# Mutating a nanobody against a bacterial VapC toxin

The target is a bacterial VapC family toxin from a type II toxin-antitoxin system.

Target sequence: MVFIDTDVLSIFAKIQRLPLLFSIFNEDPINISAAVENELQAGVSKGFDFAQDIMVLHSQGRIATYYPTAVYHQFMTTLPWTLGSGERESMAICKRLSAIFVSNERRVKHHCRENGVDCVNLAEILRALWELGILLQADVRNIITEIRTKDNLKFRTTDSIFKS

Starting nanobody, numbered sequentially rather than by an antibody scheme: QVQLVETGGGLVQPGGSLRLSCTASGFSFYFRDMNWVRQAPGKGLEWLSLIERIGGRTSYADSVKGRFTISRDNAKNTLYLQMNSLQPDDTAVYFCARALDGDEPGPLLNIDHWGQGTQVTVSS

In silico complex, binder last:
């Protein structure tokens, strides 16, 4: 199972490439926590097109919301309070389910590793797109340009994406 | 449904070589660290090797370092173990195993799924 954070969903929605997430993980539905759904609903209320595009997939059953059980609430209290409650919720769910948590926050990846949660970031997704043969390297370079344009995300280097 | 299926076991003479394969399905193989583990007759589990997701860094138990090579083909969802210079004490059931990502003590505590295993017998 795969759980995706708002930051990665938003990036792929803004570049109109949400379908690539289903291809990379070979999973349908992909999952979100209740906290991520609440963030997206707030985005819809503010008129953000990217949030509406994500919520259309949710309404079609392509994105599913998962709620944590009481068993993992105590684990959430051991995580740094500097992580958002949604990030702690998603980590607790992923630990219970042995699921992948997808987030581009550097602190999230660090804490996932310390707590036995598989975490995948944006660079690893972009690398997977060409390494698995879903896209050519040239197509992934175009995607990086689209992300810079539409999400204003800066890439200091692309070495982790393209170099062996 | 997560599946790990080992193949390539069999009978081999001392000093011989064998290549094990493990075909994975039901999960995102590319994003998971993978292990080989063995169990000799009447003994406990022995961790042998790890290959990391993405980039494919490897580590080995001292007992097999230099003789065994772990590799993966991410496009085929397949894990490999090349075993060279086999000796009778390498006789065991060999398991493909999927890792949890984490700072767990010991490699065996960091495994969430096991294959059914393949028998390797080293005998003259």
């Amino acid at each position: 199972m795969v759980f995706i954070d708002t930051d990665v969903l938003s990036i792929f929605a803004k570049i109109q490439r949400l379908p690539l997430l289903f291809s990379i993980f070979n999973e349908d539905p992909i999952n979100i926590s209740a906290a991520v759904e609440n963030e997206l609903q707030a985005g819809v209320s503010k008129g953000f097109d990217f949030a509406q595009d994500i919520m259309v997939l949710h309404s079609q059953g392509r994105i599913a919301t998962y709620y944590p059980t009481a068993v993992y609430h105590q684990f959430m209290t051991t995580l740094p309070w500097t992580l958002g409650s949604g990030e702690r919720e998603s980590m607790a769910i992923c630990k219970r389910l042995s699921a992948i948590f997808v987030s581009n926050e550097r602190r999230v990846k660090h804490h996932c590793r310390e707590n036995g949660v598989d975490c995948v970031n944006l660079a690893e997704i972009l690398r997977a797109l060409w390494e698995l043969g879903i896209l050519l390297q040239a197509d992934v370079r175009n995607i990086i340009t689209e992300i810079r344009t539409k999400d204003n995300l800066k890439f200091r280097t692309t070495d982790s994406i393209f170099k062996s | 449904q997560v599946q790990l299926v080992e193949t390539g076991g069999g009978l081999v003479q001392p000093g011989g070589s064998l290549r094990l394969s493990c075909t994975a399905s039901g999960f995102s193989f590319y994003f998971r660290d993978m292990n080989w583990v063995r169990q000799a007759p009447g003994k406990g589990l022995e961790w042998l090797s790890l290959i990391e997701r993405i980039g494919g860094r490897t580590s080995y138990a001292d007992s097999v370092k230099g003789r065994f090579t772990i590799s993966r083909d991410n496009a085929k969802n397949t894990l490999y173990l090349q075993m060279n210079s086999l000796q009778p004490d390498d006789t065991a059931v060999y398991f493909c195993a999927r890792a949890l990502d984490g700072d767990e003590p010991g490699p065996l505590l960091n495994i969430d799924h096991w294959g059914q295993g393949t028998q390797v017998t080293v005998s003259s």

Every structure and every effect described here is a computer prediction, with no laboratory measurement behind it.

1. The first step is D112→N in the binder's CDR3, which I'd call neutral for predicted binding. The aspartate donates no side-chain hydrogen bonds but accepts one from target S98, whereas the asparagine keeps no lasting contact. Elsewhere, binder S28 settles against target F25, while binder R32 and D101 loosen their hold on target D118. These shifts may offset one another. The starting design remains the parent sequence, the best so far, on which the next mutation is made.

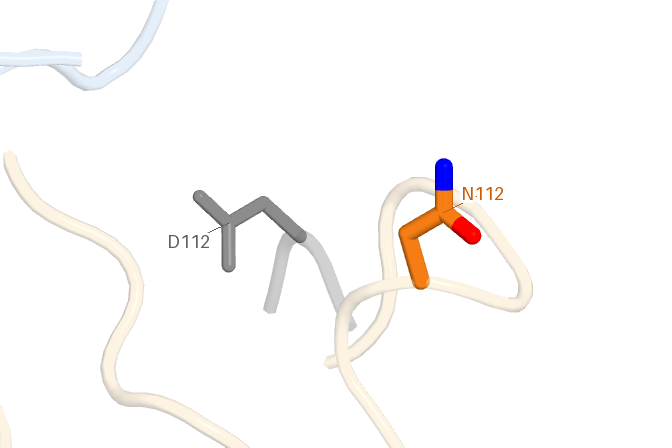
D112→N, with the old binder laid onto the new pose, the old side chain gray and the new one orange; target residues, blue in the close-ups, are too distant to be drawn here. These views use one predicted model apiece and draw its polar contacts as dashes; some don't hold up in repeat predictions, and the text doesn't count them.

2. If you make L100→V in CDR3, predicted binding goes up. Leucine and valine both merely graze target S98, G116 and D118, so the contacts do not explain the gain. The shorter, β-branched valine may suit the shape of the loop better. V100 is carried forward.

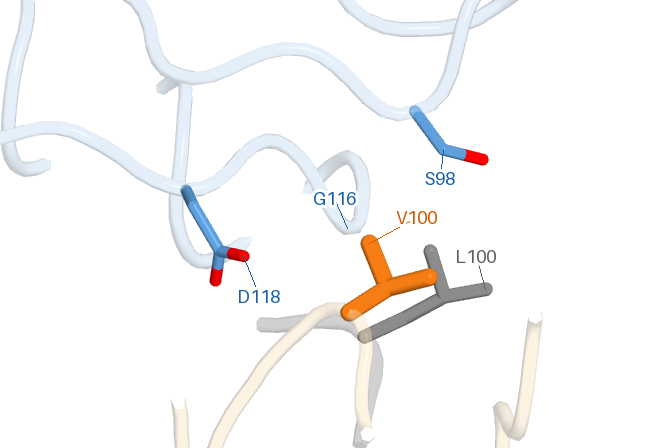
L100→V beside target S98, G116 and D118.

3. With G102→S, also in CDR3, the modelled interaction benefits. Glycine has no stable contact, but serine hydrogen-bonds to the backbone of target R113. Binder V100 now rests against target V117 and D118, and binder R53 gains a salt bridge to that same aspartate. Serine adds a hydroxyl and is less flexible than glycine, so it may both anchor and order the loop. S102 joins the parent sequence.

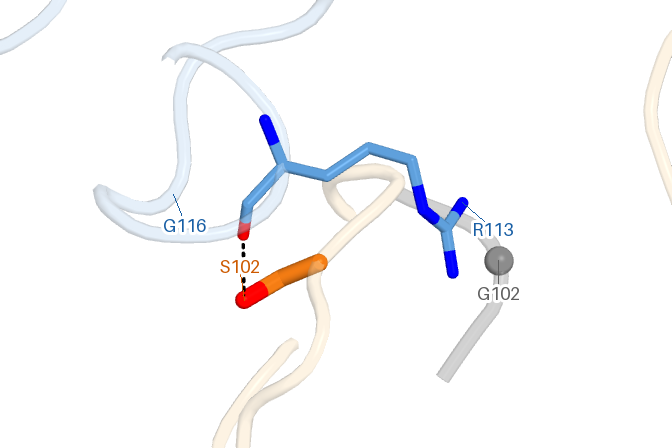
G102→S with target R113 and G116, the old binder laid onto the new pose.

4. For R32→N in CDR1, the computed verdict is strongly unfavorable. The arginine lies against target D118, forms a salt bridge with it and hydrogen-bonds to the backbone of target S98. The asparagine variant cannot be placed reliably on the target, so its contacts are unknown. A short, neutral amide probably lacks both the reach and the charge for this site. R32 stays.

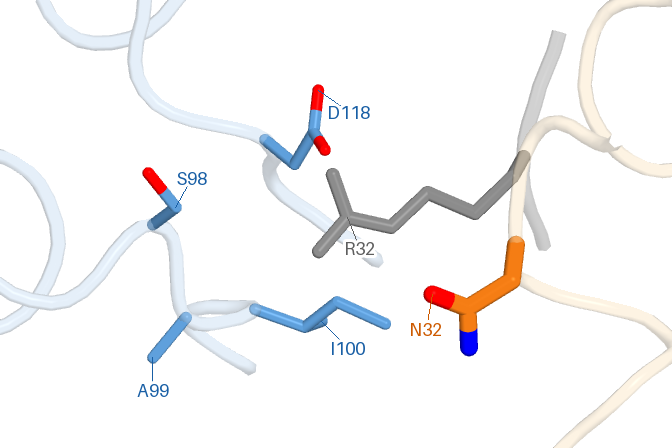
R32→N with target S98, A99, I100 and D118.

5. The next step is R32→S, and I'd call it a loss for predicted binding. Serine keeps none of the arginine's contacts with target S98 and D118. Binder R98 picks up a hydrogen bond to the target S98 backbone, which may be why the penalty is milder than with asparagine. Both results suggest that polarity alone cannot replace a long, positive side chain here. The parent sequence is unchanged.

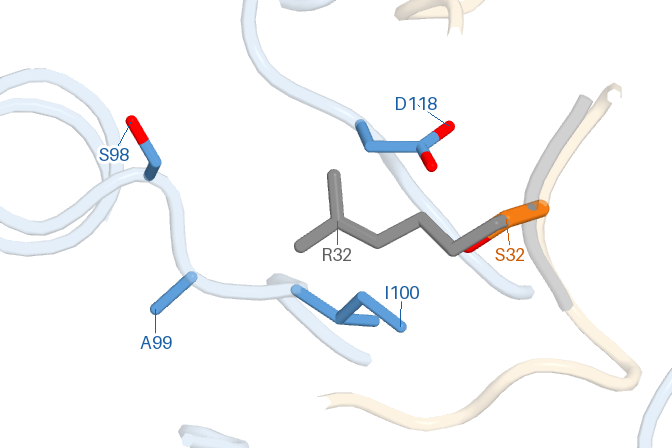
R32→S with target S98, A99, I100 and D118.

6. If you make F31→E in CDR1, expected binding falls sharply. The phenylalanine ring sits among target I24, F25, V120, E124 and A128, a mostly nonpolar patch formed largely by helices. With glutamate, no dependable arrangement of the complex emerges. The likely costs are lost hydrophobic packing and a negative charge brought close to target E124. The mutation is discarded.

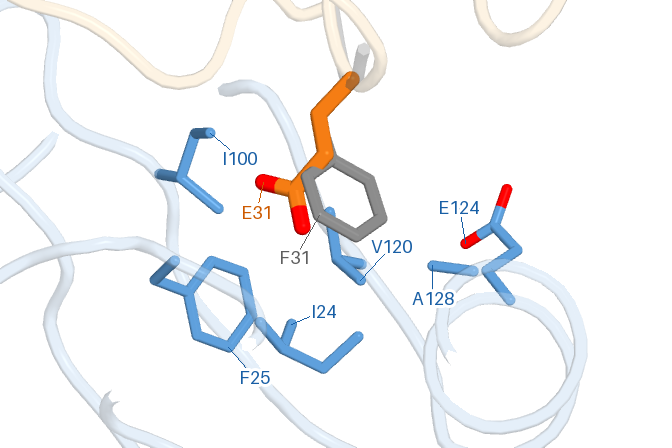
F31→E, laid onto the earlier design's pose, with target I24, F25, I100, V120, E124 and A128.

7. With R53→Q in CDR2, the predicted interaction suffers badly. Although it lies near the like charge of target K109, the arginine forms salt bridges with target D118 and E124 and a hydrogen bond to the backbone of target C119. Glutamine only brushes target E124, and the packing of binder R32 and V100 rearranges. Pairing with the acidic residues appears to outweigh any repulsion from the lysine. R53 is retained.

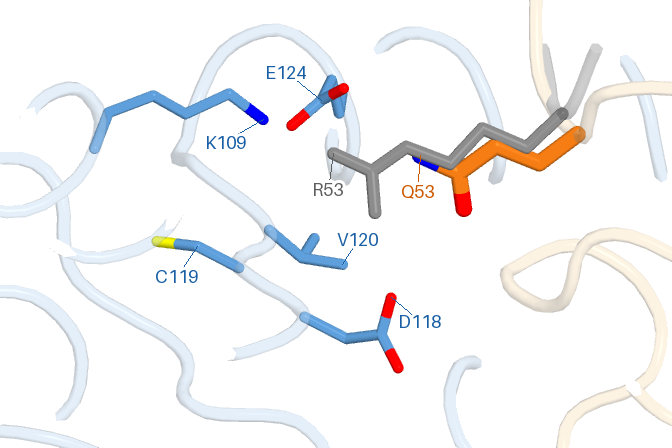
R53→Q with target K109, D118, C119, V120 and E124.

8. Looking at A99→K in CDR3, the computed verdict is neutral. Either residue makes only glancing contact with target D118, so the added positive charge finds no salt bridge. That aspartate also loses its bridge to binder R53 and its packing with binder V100, at no evident net cost. With nothing gained, the parent sequence keeps A99.

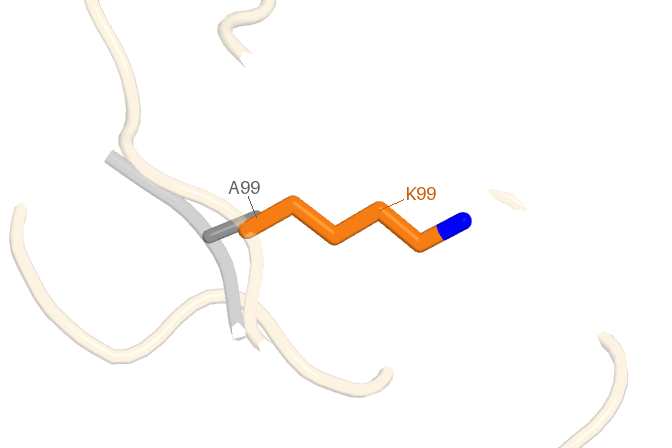
A99→K, with no target residue near enough to be drawn.

9. I'd call F31→I a heavy loss for predicted binding. The ring's contacts with target I24, F25 and their neighbors give way to a complex too uncertain to interpret. Because isoleucine is nonpolar, the charge of glutamate cannot be the whole explanation for this position's sensitivity. The patch seems to need the size and flat shape of phenylalanine as well as its hydrophobicity. F31 stays.

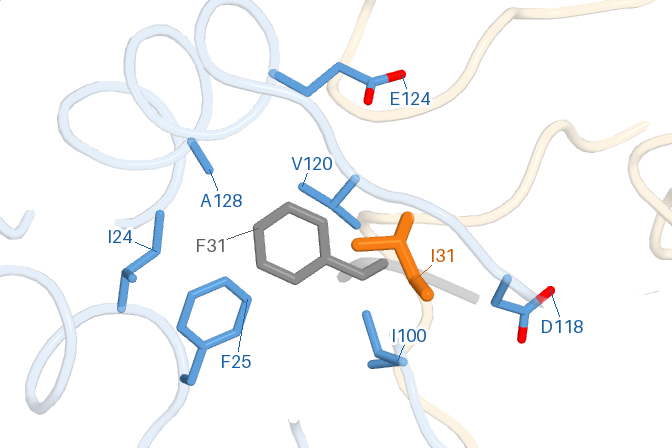
F31→I with target I24, F25, I100, D118, V120, E124 and A128.

10. If you make V100→L, restoring the starting residue, modelled binding drops steeply. In the parent sequence, valine lies along target G116, V117 and D118, but leucine leans on target S98 instead. Target R113 loses its hydrogen bond from binder S102 and its salt bridge with binder D103, and the bridge from binder R53 to target D118 also goes. One extra methylene group apparently displaces the loop. The effect is larger than in step 2, perhaps because the loop now has more to lose. V100 is kept.

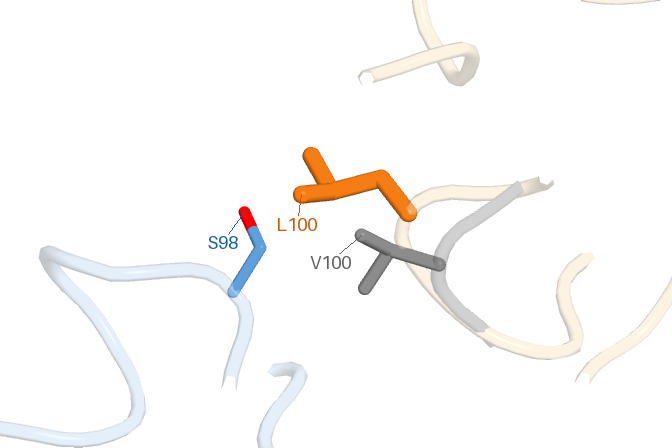
V100→L with target S98, the old binder laid onto the new pose.

11. With G55→E in CDR2, the predicted interaction benefits. Both residues are only at the edge of contact with target R127, and binder R53 loses its bridge to target D118, so direct contacts do not account for the result. Longer-range attraction between the new carboxylate and target R127 is a plausible cause. E55 enters the parent sequence.

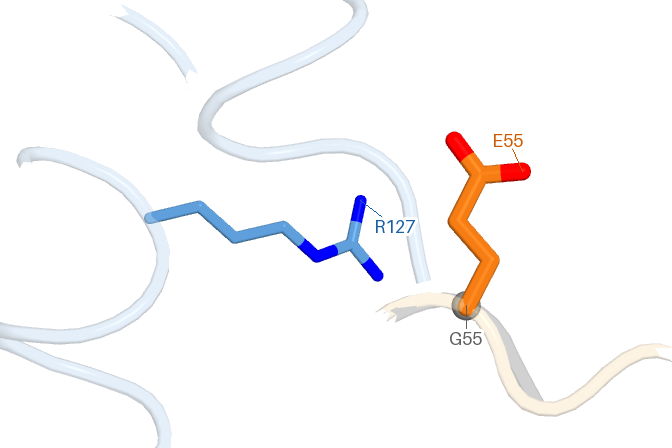
G55→E beside target R127.

12. For N110→T in CDR3, the computed verdict is unfavorable. Neither residue holds a contact with the target, yet the interface shifts. Binder D101 loses a salt bridge to target R113, binder R32 moves its packing from target D118 to I100, and binder V100 moves from target G116 to S98. Binder S28 also gains packing against target F25. The β-branched threonine may act indirectly, by reshaping CDR3. N110 is retained.

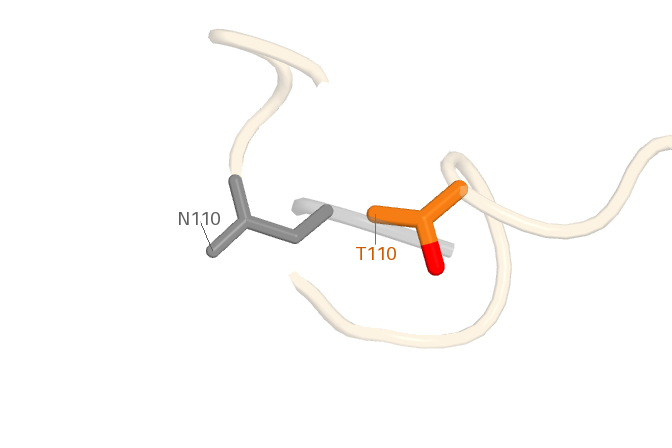
N110→T, with no target residue near enough to be drawn.

13. I'd call F31→K a severe setback for predicted binding. The ring that covers the target's nonpolar patch is gone, and the variant has no trustworthy placement. Lysine could in principle pair with target E124, but nothing here suggests that this compensates. Acidic, aliphatic and basic replacements all fare far worse, which points to aromatic packing as the missing feature. The parent sequence keeps F31.

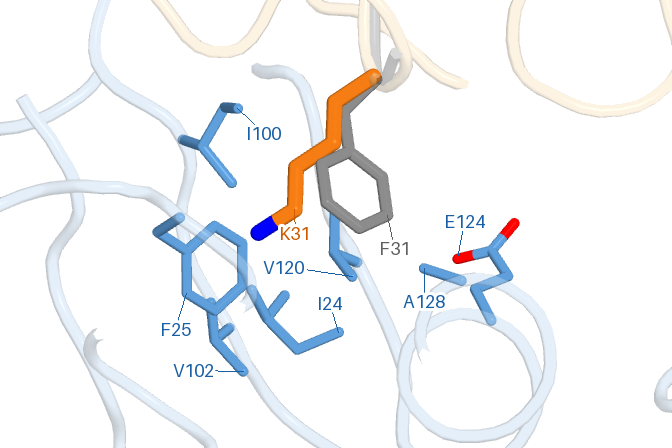
F31→K, laid onto the earlier design's pose, with target I24, F25, I100, V102, V120, E124 and A128.

14. If you make D33→N in CDR1, expected binding goes up. Neither side chain engages the target steadily, but other contacts appear. Binder R32 packs against target I100, binder R98 hydrogen-bonds to the backbone of target S98, and binder D112 rests on that serine. Removing a negative charge while keeping nearly the same shape may free the binder's arginines to take up better positions. N33 is carried forward.

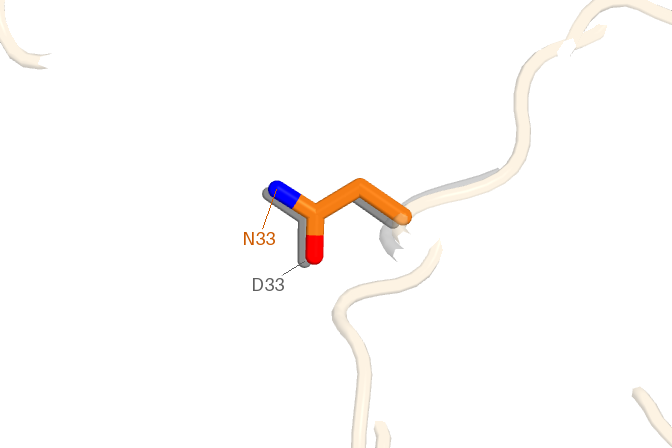
D33→N, with no target residue near enough to be drawn.

15. With R53→L, the modelled interaction suffers greatly. Arginine supplies a salt bridge to target E124 and a hydrogen bond to the backbone of target C119, while leucine finds no stable partner. The bond from binder R98 to target S98 disappears too. Since polar glutamine and nonpolar leucine both do so poorly, the site probably depends on arginine's charge and reach. R53 stays.

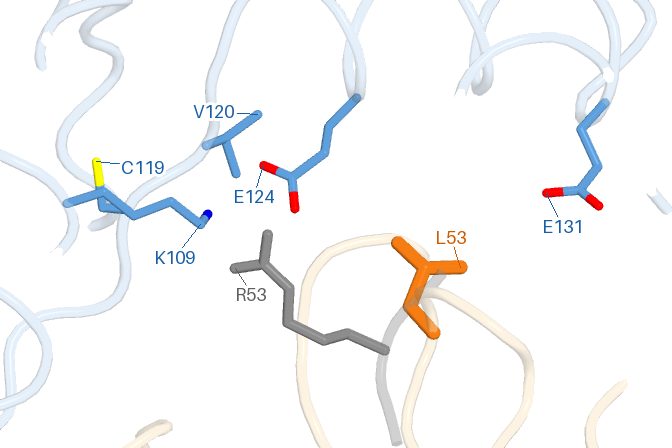
R53→L with target K109, C119, V120, E124 and E131.

The best design of the series is the parent sequence from step 14, which carries D33→N, G55→E, L100→V and G102→S. Its predicted binding is far better than that of the starting design, and its interface is modelled with confidence.

Final sequence: QVQLVETGGGLVQPGGSLRLSCTASGFSFYFRNMNWVRQAPGKGLEWLSLIERIEGRTSYADSVKGRFTISRDNAKNTLYLQMNSLQPDDTAVYFCARAVDSDEPGPLLNIDHWGQGTQVTVSS

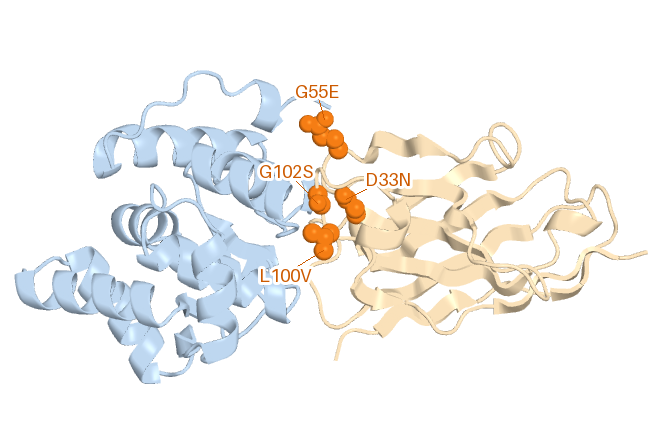
The whole final complex, with the target pale blue, the binder pale orange and the side chains that differ from the start as orange spheres.

Against this target, the predictions favor a binder anchored by F31, R32 and R53. Position 31 calls for an aromatic ring on the patch around target I24, F25, V120 and A128, with binder Y30 alongside on target A128, E131 and L132. Positions 32 and 53 call for long, positive side chains that pair with target D118 and E124, respectively, and also hydrogen-bond to the target backbone.

In CDR3, the predictions prefer a compact valine at 100, against target G116 and V117, and a serine at 102 that reaches the backbone of target R113. The acidic binder residues D101 and D103 form salt bridges with that arginine, though neither is varied here. Glutamate is favored over glycine at binder position 55, and in the final model it bridges to target R127 and K163. At binder position 33, neutral asparagine is favored over aspartate.

The mutations to avoid, by these predictions, are those that remove the binder's ring at 31, shorten and neutralize the arginine at 32 or 53, or enlarge 100 to leucine. Residues without target contacts also deserve care, since threonine at binder position 110 lowers predicted binding with no steady contact of its own.